The target was an acyl-ACP thioesterase from Eubacteriaceae, or possibly one domain of it. Such enzymes release fatty acids from acyl carrier protein.

Target sequence: MEERLDESRVFYQDQKIYTYDCLQNYCASPVSVLNYFQEIALEHSAALNAGPYELDQMHLAWMVVKYHIDILEYPRFLQTVRVGTWAGAAQGFIANRGFVLKDLDGKVLANGQSHWMMMDFDKQHIVRVSDEAINEVYQFKDENEKYKIPRLKRVSEWDGNREFTVRYLDIDYNGHVNNVRYLAWAVETIPPEMIAEVEVASFDILYKEQAKFGDVISAKFKAVQPNVYRVDIDSSDGQLLCQIGMTLRPTSKRPNHEG

The binder was a nanobody, numbered here sequentially rather than by an antibody scheme.

Starting sequence: QVQLQESGGGLVQPGGSLRLSCAASGFEDDFFIESWVRQAPGEGREWVSDILSIGSITFYADSVKGRFTIARDNVKNTLYLLMDSLKSDDTAVYYCARIDEDDESYGRLDYDHWGQGTQVTVSS

The two are predicted to dock like this:
Amino acid sequence: MEERLDESRVFYQDQKIYTYDCLQNYCASPVSVLNYFQEIALEHSAALNAGPYELDQMHLAWMVVKYHIDILEYPRFLQTVRVGTWAGAAQGFIANRGFVLKDLDGKVLANGQSHWMMMDFDKQHIVRVSDEAINEVYQFKDENEKYKIPRLKRVSEWDGNREFTVRYLDIDYNGHVNNVRYLAWAVETIPPEMIAEVEVASFDILYKEQAKFGDVISAKFKAVQPNVYRVDIDSSDGQLLCQIGMTLRPTSKRPNHEG
Amino acid sequence: QVQLQESGGGLVQPGGSLRLSCAASGFEDDFFIESWVRQAPGEGREWVSDILSIGSITFYADSVKGRFTIARDNVKNTLYLLMDSLKSDDTAVYYCARIDEDDESYGRLDYDHWGQGTQVTVSS
Repeated sequence: MEERLDESRVFYQDQKIYTYDCLQNYCASPVSVLNYFQEIALEHSAALNAGPYELDQMHLAWMVVKYHIDILEYPRFLQTVRVGTWAGAAQGFIANRGFVLKDLDGKVLANGQSHWMMMDFDKQHIVRVSDEAINEVYQFKDENEKYKIPRLKRVSEWDGNREFTVRYLDIDYNGHVNNVRYLAWAVETIPPEMIAEVEVASFDILYKEQAKFGDVISAKFKAVQPNVYRVDIDSSDGQLLCQIGMTLRPTSKRPNHEG
Repeated sequence: QVQLQESGGGLVQPGGSLRLSCAASGFEDDFFIESWVRQAPGEGREWVSDILSIGSITFYADSVKGRFTIARDNVKNTLYLLMDSLKSDDTAVYYCARIDEDDESYGRLDYDHWGQGTQVTVSS
């Protein structure tokens, strides 16, 4: 329950909404919201002296397994928002991490749940993230929040697909396709006639395999209900890379008539 | 009902090769770790190799590194162990094993699900 979250456990940073975050309706995109959450997780780890540089020296790496994100209201161009994150429960090999996006008055605009795992490349082992040493560094604890992220509905027949080339600008600092790009490809499967009329209310992402630079991926999509989309993203050789679910709603805001 | 089913074991000469298969059925988990574990006569169980459901990330015991390859066919839900340069020390019953997303494990051999095993014998 969010009402039981101790605010002192939340690591916050301010984020101003810039033009490159926005769709043509002057609101941040769902991809931008996911990017804010991805970044705050990295910054929280860095603030604990256990960020990417420290982990790389120890031959350790975090990997996101799943996201579930609810977006209640999209922030607008030039708005300043507060992005927050906290460490949830650790269960064996899975660490839970929560996210919140608030306006400056404390109104919740979005929230998120995620599952993570850690790799140890020296020992060639998946790290037991419930280990006391990991708990002390990152504050993942058994008594903290446990997030049950629902499974995505299986789909055996698809309505169609969209193809995208993996470009070098899709590759981020870690040498892999930026995890937010899979959501971006999924959003492109929403029918063009609906794009101006709807917005993403929530999404789920399960990461399976990395897309490779230069590959032509296929985003297969199905409207399992009028407002619910399932997307599987395959490599050109048929390997499942990522599974995405999106729930849509009518947009509560439209661009100014005059643009 | 969930099930793991190994196959592909047999008798082979030293230096030979075998491919083990493990068909998984009834599982619905998004995240899992699948593993090969072996047990030689009169010995305890020995972890051989892991593969993760995401990233196709693999780990190997030092005793098999460079000789064995773990792989997974996600379409067929089948785990493989390709064993090359087999030695008499590799003689064992080989088990397929799995840890699911919601499981809490305290050890490498603490898997939720196990197959029945398949015998591999390396002998002249």

The site on the target combined hydrophobic strand residues, including M63, V65, I94, M117, M119 and I126, with the loop residue F93 and charged residues such as K66, R128, K148, R151, K208 and E209. All structures and outcomes were model predictions, and experiments might show otherwise.

The first mutant was F31V/D102N. In CDR1, F31 had rested against target I94 and M117, while D102 in CDR3 had formed a salt bridge with target K148. Predicted affinity was far higher, and this mutant became the incumbent. V31 met target V65 and F93, and N102 stayed against target K148 while its backbone hydrogen-bonded to target Q91. Binder I99 also reached target F93, although D30 lost its bridge to target K66. The smaller valine may have allowed closer seating, but neither substitution was tested alone.

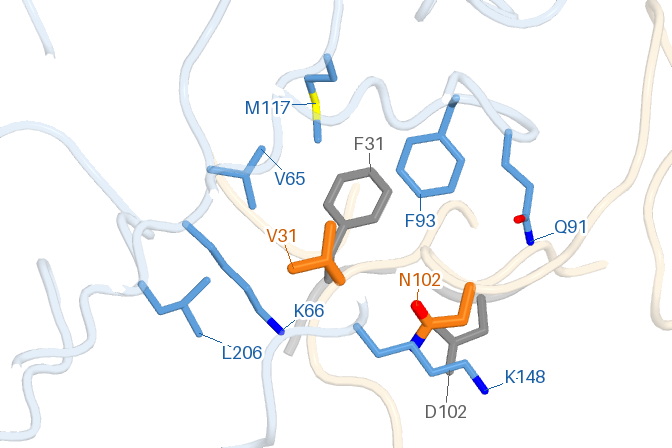
F31V/D102N near target V65, Q91, F93, M117 and K148, with old side chains gray, new ones orange and target residues blue. Only one of the repeated predictions is pictured each time, with dashes for its possible hydrogen bonds; the text counts only contacts that most of the models share.

N102D/G107E changed two CDR3 residues whose backbones had bonded to target Q91 and R128, respectively. The modelled interaction was about as strong, and the incumbent stayed. D102 kept its backbone bond and bridged to target K148, while E107 paired with target R128. These ion pairs may have only repaid the cost of shedding water.

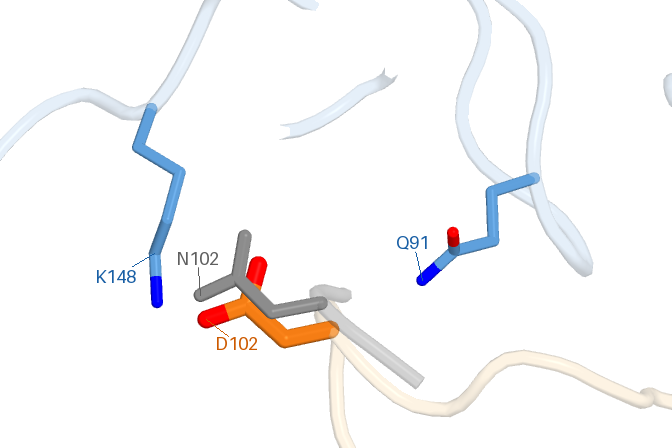
N102D beside target Q91 and K148.

N102D/G107D altered the same partners of target Q91 and R128, with a shorter acid at 107. By the score, it was level with the incumbent and was not kept. D102 again bridged to target K148, but D107 found no lasting partner. Restoring D102 twice without evident cost suggested that F31V explained most of the earlier gain.

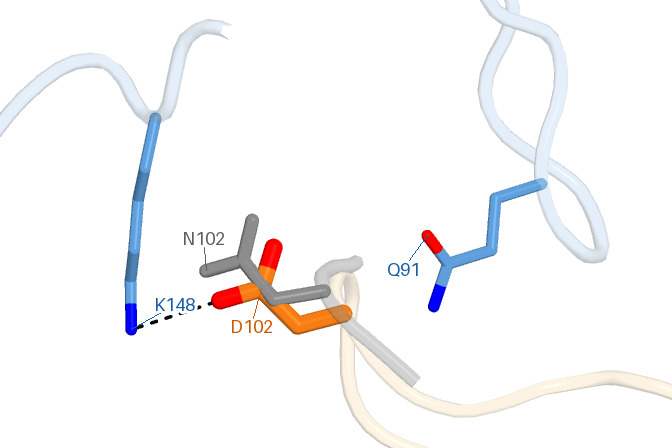
N102D with target Q91 and K148.

Next came L52F/F59N/E101V. In CDR2, L52 had touched target M117 and I126, and F59 had covered target Q124, H125 and I126; in CDR3, E101 had bridged to target K66. The modelled interface deteriorated. The pose shifted, and although F52 kept both neighbours, N59 held only target H125 and V101 only target I94. Losing the ring at 59 or the charge at 101 could have been responsible.

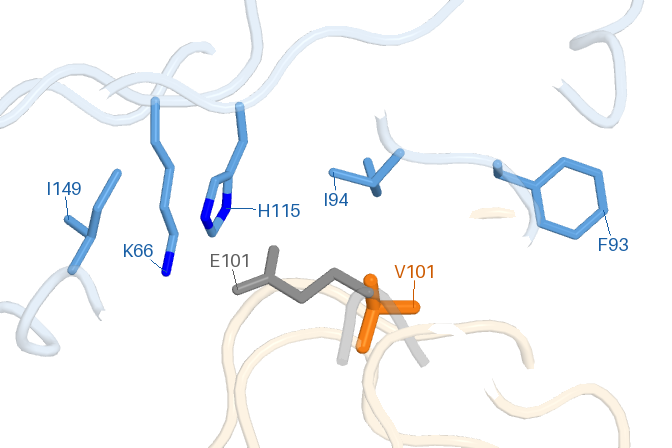
E101V near target K66, I94 and H115.

In D30Q/D103H, the replaced D30 had paired with target R151, and the D103 backbone had bonded to target Q91. This mutant was inferior by the score. Q30 still lay against target R151 and L206 and bonded to target Q243, while H103 bonded to target R128. These hydrogen bonds apparently did not make up for the lost salt bridge and reduced packing by binder V31 and I54.

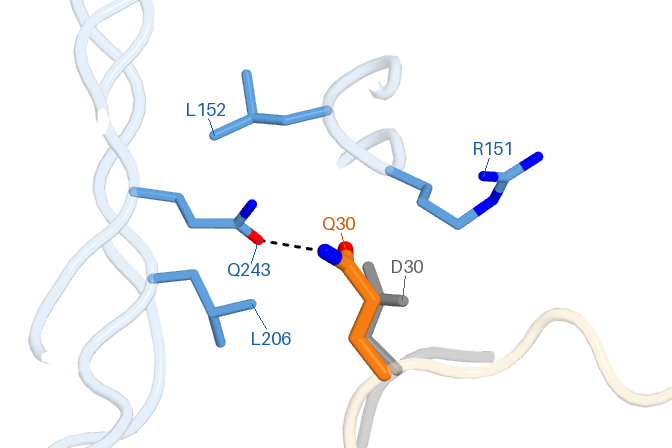
D30Q among target R151, L206 and Q243.

L52W/I54L changed L52, which had contacted target M117 and I126, and its CDR2 neighbour I54, which had contacted target V65, M117 and K208. Predicted affinity was lower. W52 added target F93, but L54 retained only target K208, and binder G55 lost its backbone bond to that lysine. The bulky indole may have lifted CDR2 off the strands.

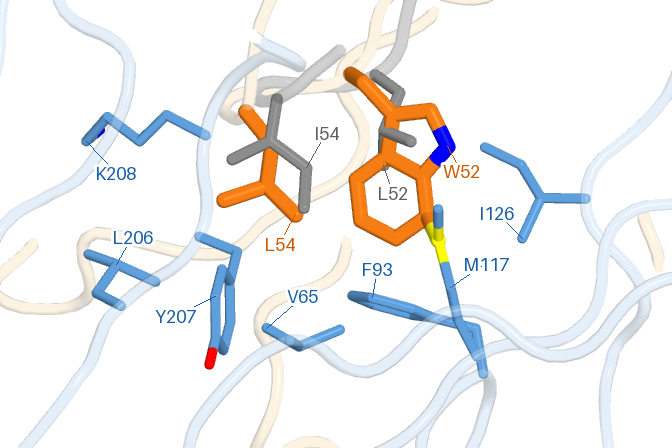
L52W/I54L with target V65, F93, M117, I126 and K208.

I54M/E101L/Y106R replaced the same isoleucine, the glutamate paired with target K66, and a CDR3 tyrosine lying against target S130. The modelled interaction got weaker. In a shifted pose, M54 exchanged target M117 for Y207, L101 met target F93 and M117, and R106 only grazed target Q91 and G92. New hydrophobic contact seemed a poor trade for the salt bridge, though any of the three could have contributed.

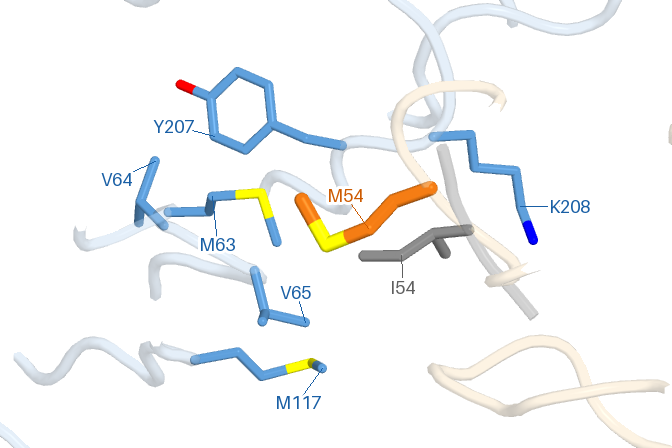
I54M near target V65, M117, Y207 and K208.

I54L/R108Y revisited the contact with target V65, M117 and K208, and replaced a CDR3 arginine that had brushed target K123 and H125. The pair was predicted to diminish binding. L54 kept those neighbours, Y108 had no stable partner, and binder Y106 took over from G107 in bonding to target R128. The contacts did not clearly explain the decline.

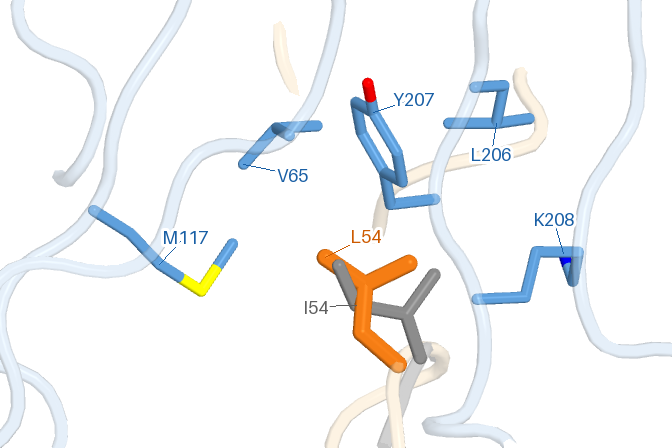
I54L beside target V65, M117 and K208.

Before E28D/F59L, E28 in CDR1 had held target R151 through both backbone and side chain, and F59 had lain along target Q124 to I126. Predicted affinity was essentially unchanged, so the incumbent remained. D28 preserved the salt bridge and L59 the packing, suggesting that a sizeable hydrophobic side chain at 59 could serve without being aromatic.

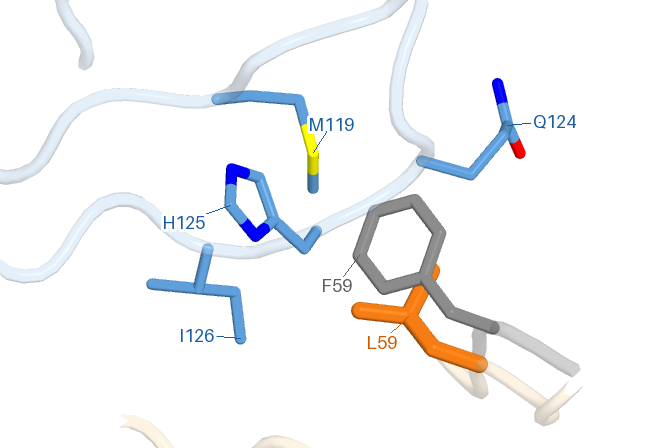
F59L with target M119, Q124, H125 and I126.

V31L/S105L enlarged the valine against target V65 and F93 and a CDR3 serine that had skimmed target G92. The modelled interface deteriorated sharply. L31 touched target V65 and K66 but no longer F93, while L105 remained peripheral. Together with the earlier phenylalanine, this pointed to limited room at binder position 31.

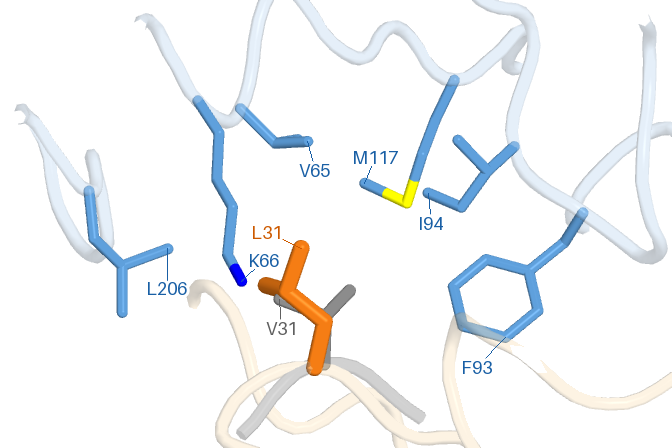
V31L among target V65, K66 and F93.

S53R/I54T altered adjacent CDR2 residues: S53 had lacked a steady partner, whereas I54 had sat against target V65, M117 and K208. The mutant was far inferior by the score. It could not be placed reliably, so its contacts were unknown. Positive charge near target K208 and a hydroxyl on a hydrophobic patch were both plausible causes.

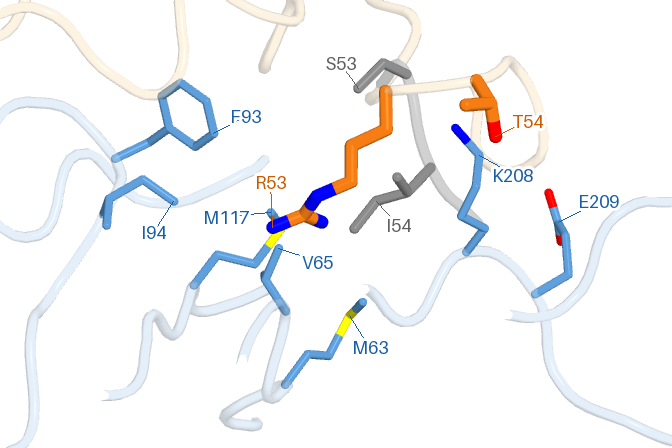
S53R/I54T laid onto the incumbent's pose, near target V65, M117, K208 and E209.

In CDR3, D100F/G107Q replaced an aspartate that had lightly touched target F93 and the glycine bonded to target R128. A weaker modelled interaction followed. F100 gained no real packing, Q107 lost the backbone bond, and binder I99 left target F93. The added ring was probably poorly placed to use that surface.

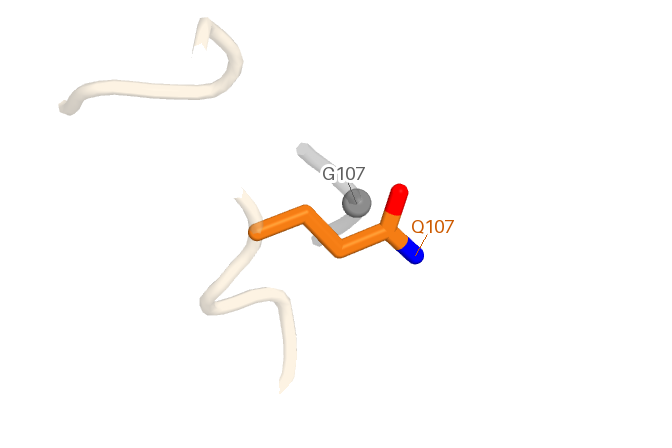
G107Q, with the incumbent laid onto the mutant's pose.

L52T/E104P changed the leucine on target M117 and I126 and a CDR3 glutamate that had touched target Q91 and bridged to target K146. The modelled interface improved, making this the new incumbent. T52 and P104 kept the packing, though the bridge was lost. Binder I54 gained target Y207, and binder Y106 gained target F93. A smaller residue at 52 may have let CDR2 settle, or proline may have steadied CDR3.

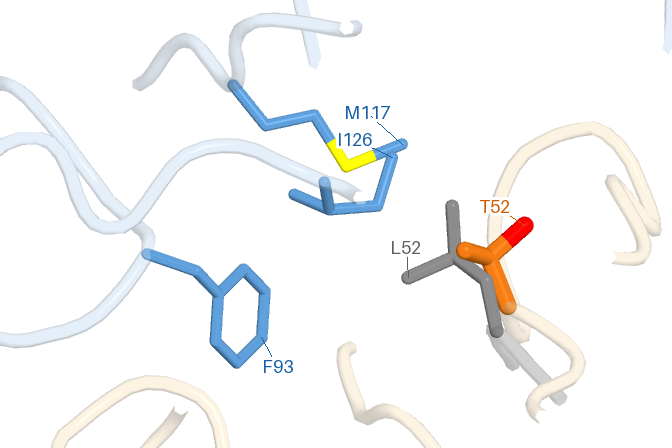
L52T beside target F93, M117 and I126.

I33L/G55A/D103S spanned all three CDRs. I33 had contacted target F93 and I126, G55 had bonded backbone to backbone with target K208, and D103 had grazed target G92. Predicted affinity was much lower. A55 kept the bond and S103 stayed marginal, but the pose moved: binder L33 and V31 lost target F93, which binder F32 now touched. Altered branching at 33 or reduced backbone freedom at 55 may have disturbed the fit.

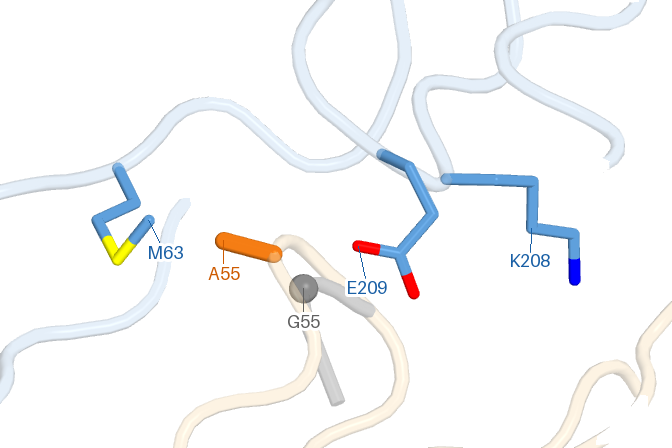
G55A near target M63, K208 and E209.

D29S/P104E/D112A reverted the proline against target Q91 and removed two acids, in CDR1 and CDR3, that had made no persistent contact. It was superior by the score and became the incumbent. E104 still touched target Q91, while S29 and A112 had no steady partners. Binder S105 bonded to target R128 and R108 met target H125, as Y106 left target F93 and I126. The benefit was probably indirect, and the dispensable proline favored T52 as the source of the preceding gain.

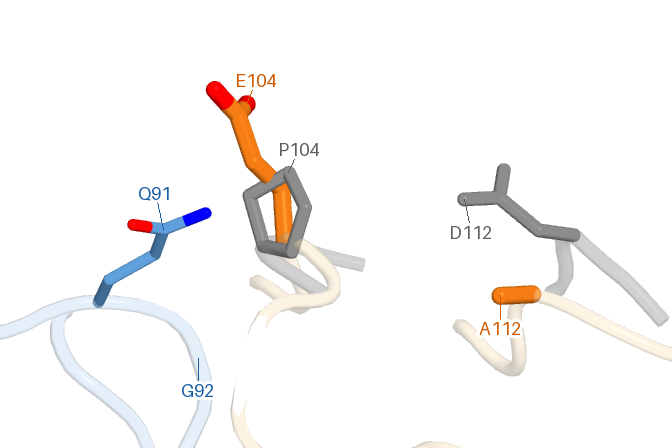
P104E and D112A, with target Q91 and G92.

S53R/F59H replaced a serine at the fringe of target K208 and E209 and the phenylalanine that by then spanned target M119, F121 and Q124 to I126. The modelled interaction got much weaker. The binder shifted, R53 sat close to target K208, and H59 made only glancing contact. Charge repulsion and lost hydrophobic packing were both likely contributors.

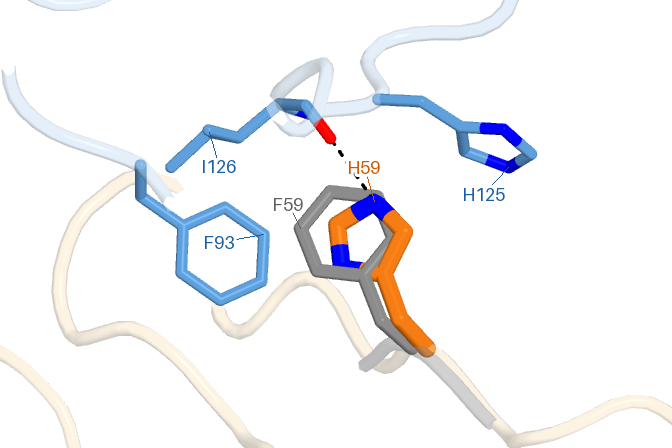
F59H near target F93, H125 and I126, with the incumbent laid onto the mutant's pose.

T52Y/E101K changed the threonine on target M117 and I126 and the glutamate bridged to target K66. It was predicted to diminish binding greatly. No dependable pose emerged, but tyrosine may have crowded the strands, and the new lysine may have repelled target K66.

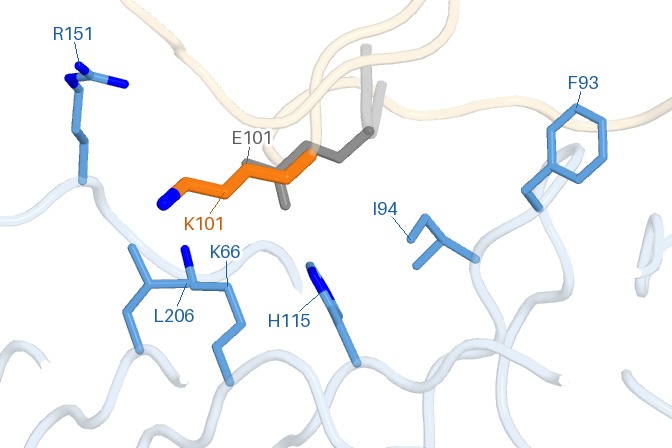
E101K near target K66, I94 and H115.

The best design overall carried D29S/F31V/L52T/D102N/D112A, and its predicted affinity was far higher than that of the start.

Final sequence: QVQLQESGGGLVQPGGSLRLSCAASGFESDVFIESWVRQAPGEGREWVSDITSIGSITFYADSVKGRFTIARDNVKNTLYLLMDSLKSDDTAVYYCARIDENDESYGRLDYAHWGQGTQVTVSS

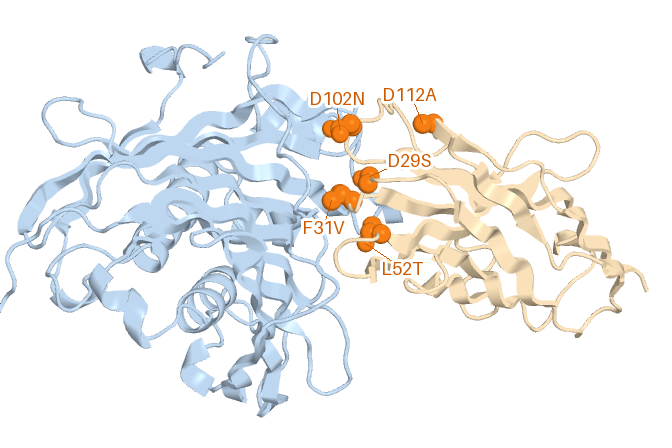
The final complex, with the target pale blue, the binder pale orange and side chains that differ from the start as orange spheres.

The predictions favored a binder that fitted compact side chains against the target's hydrophobic strands: valine at 31 on target V65 and F93, and threonine at 52 on target M117 and I126. Binder I33, I54 and I57 extended that packing, and G55 bonded to the backbone of target K208. Position 59 suited a sizeable hydrophobic residue, phenylalanine or leucine, along target Q124 to I126. Acids were preferred at 30 and 101, facing target R151 and K66, whereas extra salt bridges from 102 and 107 brought no predicted gain.

Because substitutions came in groups, these preferences remained inferences. With that caution, the predictions disfavored bulk at binder positions 31 and 52, replacement of I54, arginine at 53, polar residues at 59, and loss of the negative charge at 30 or 101.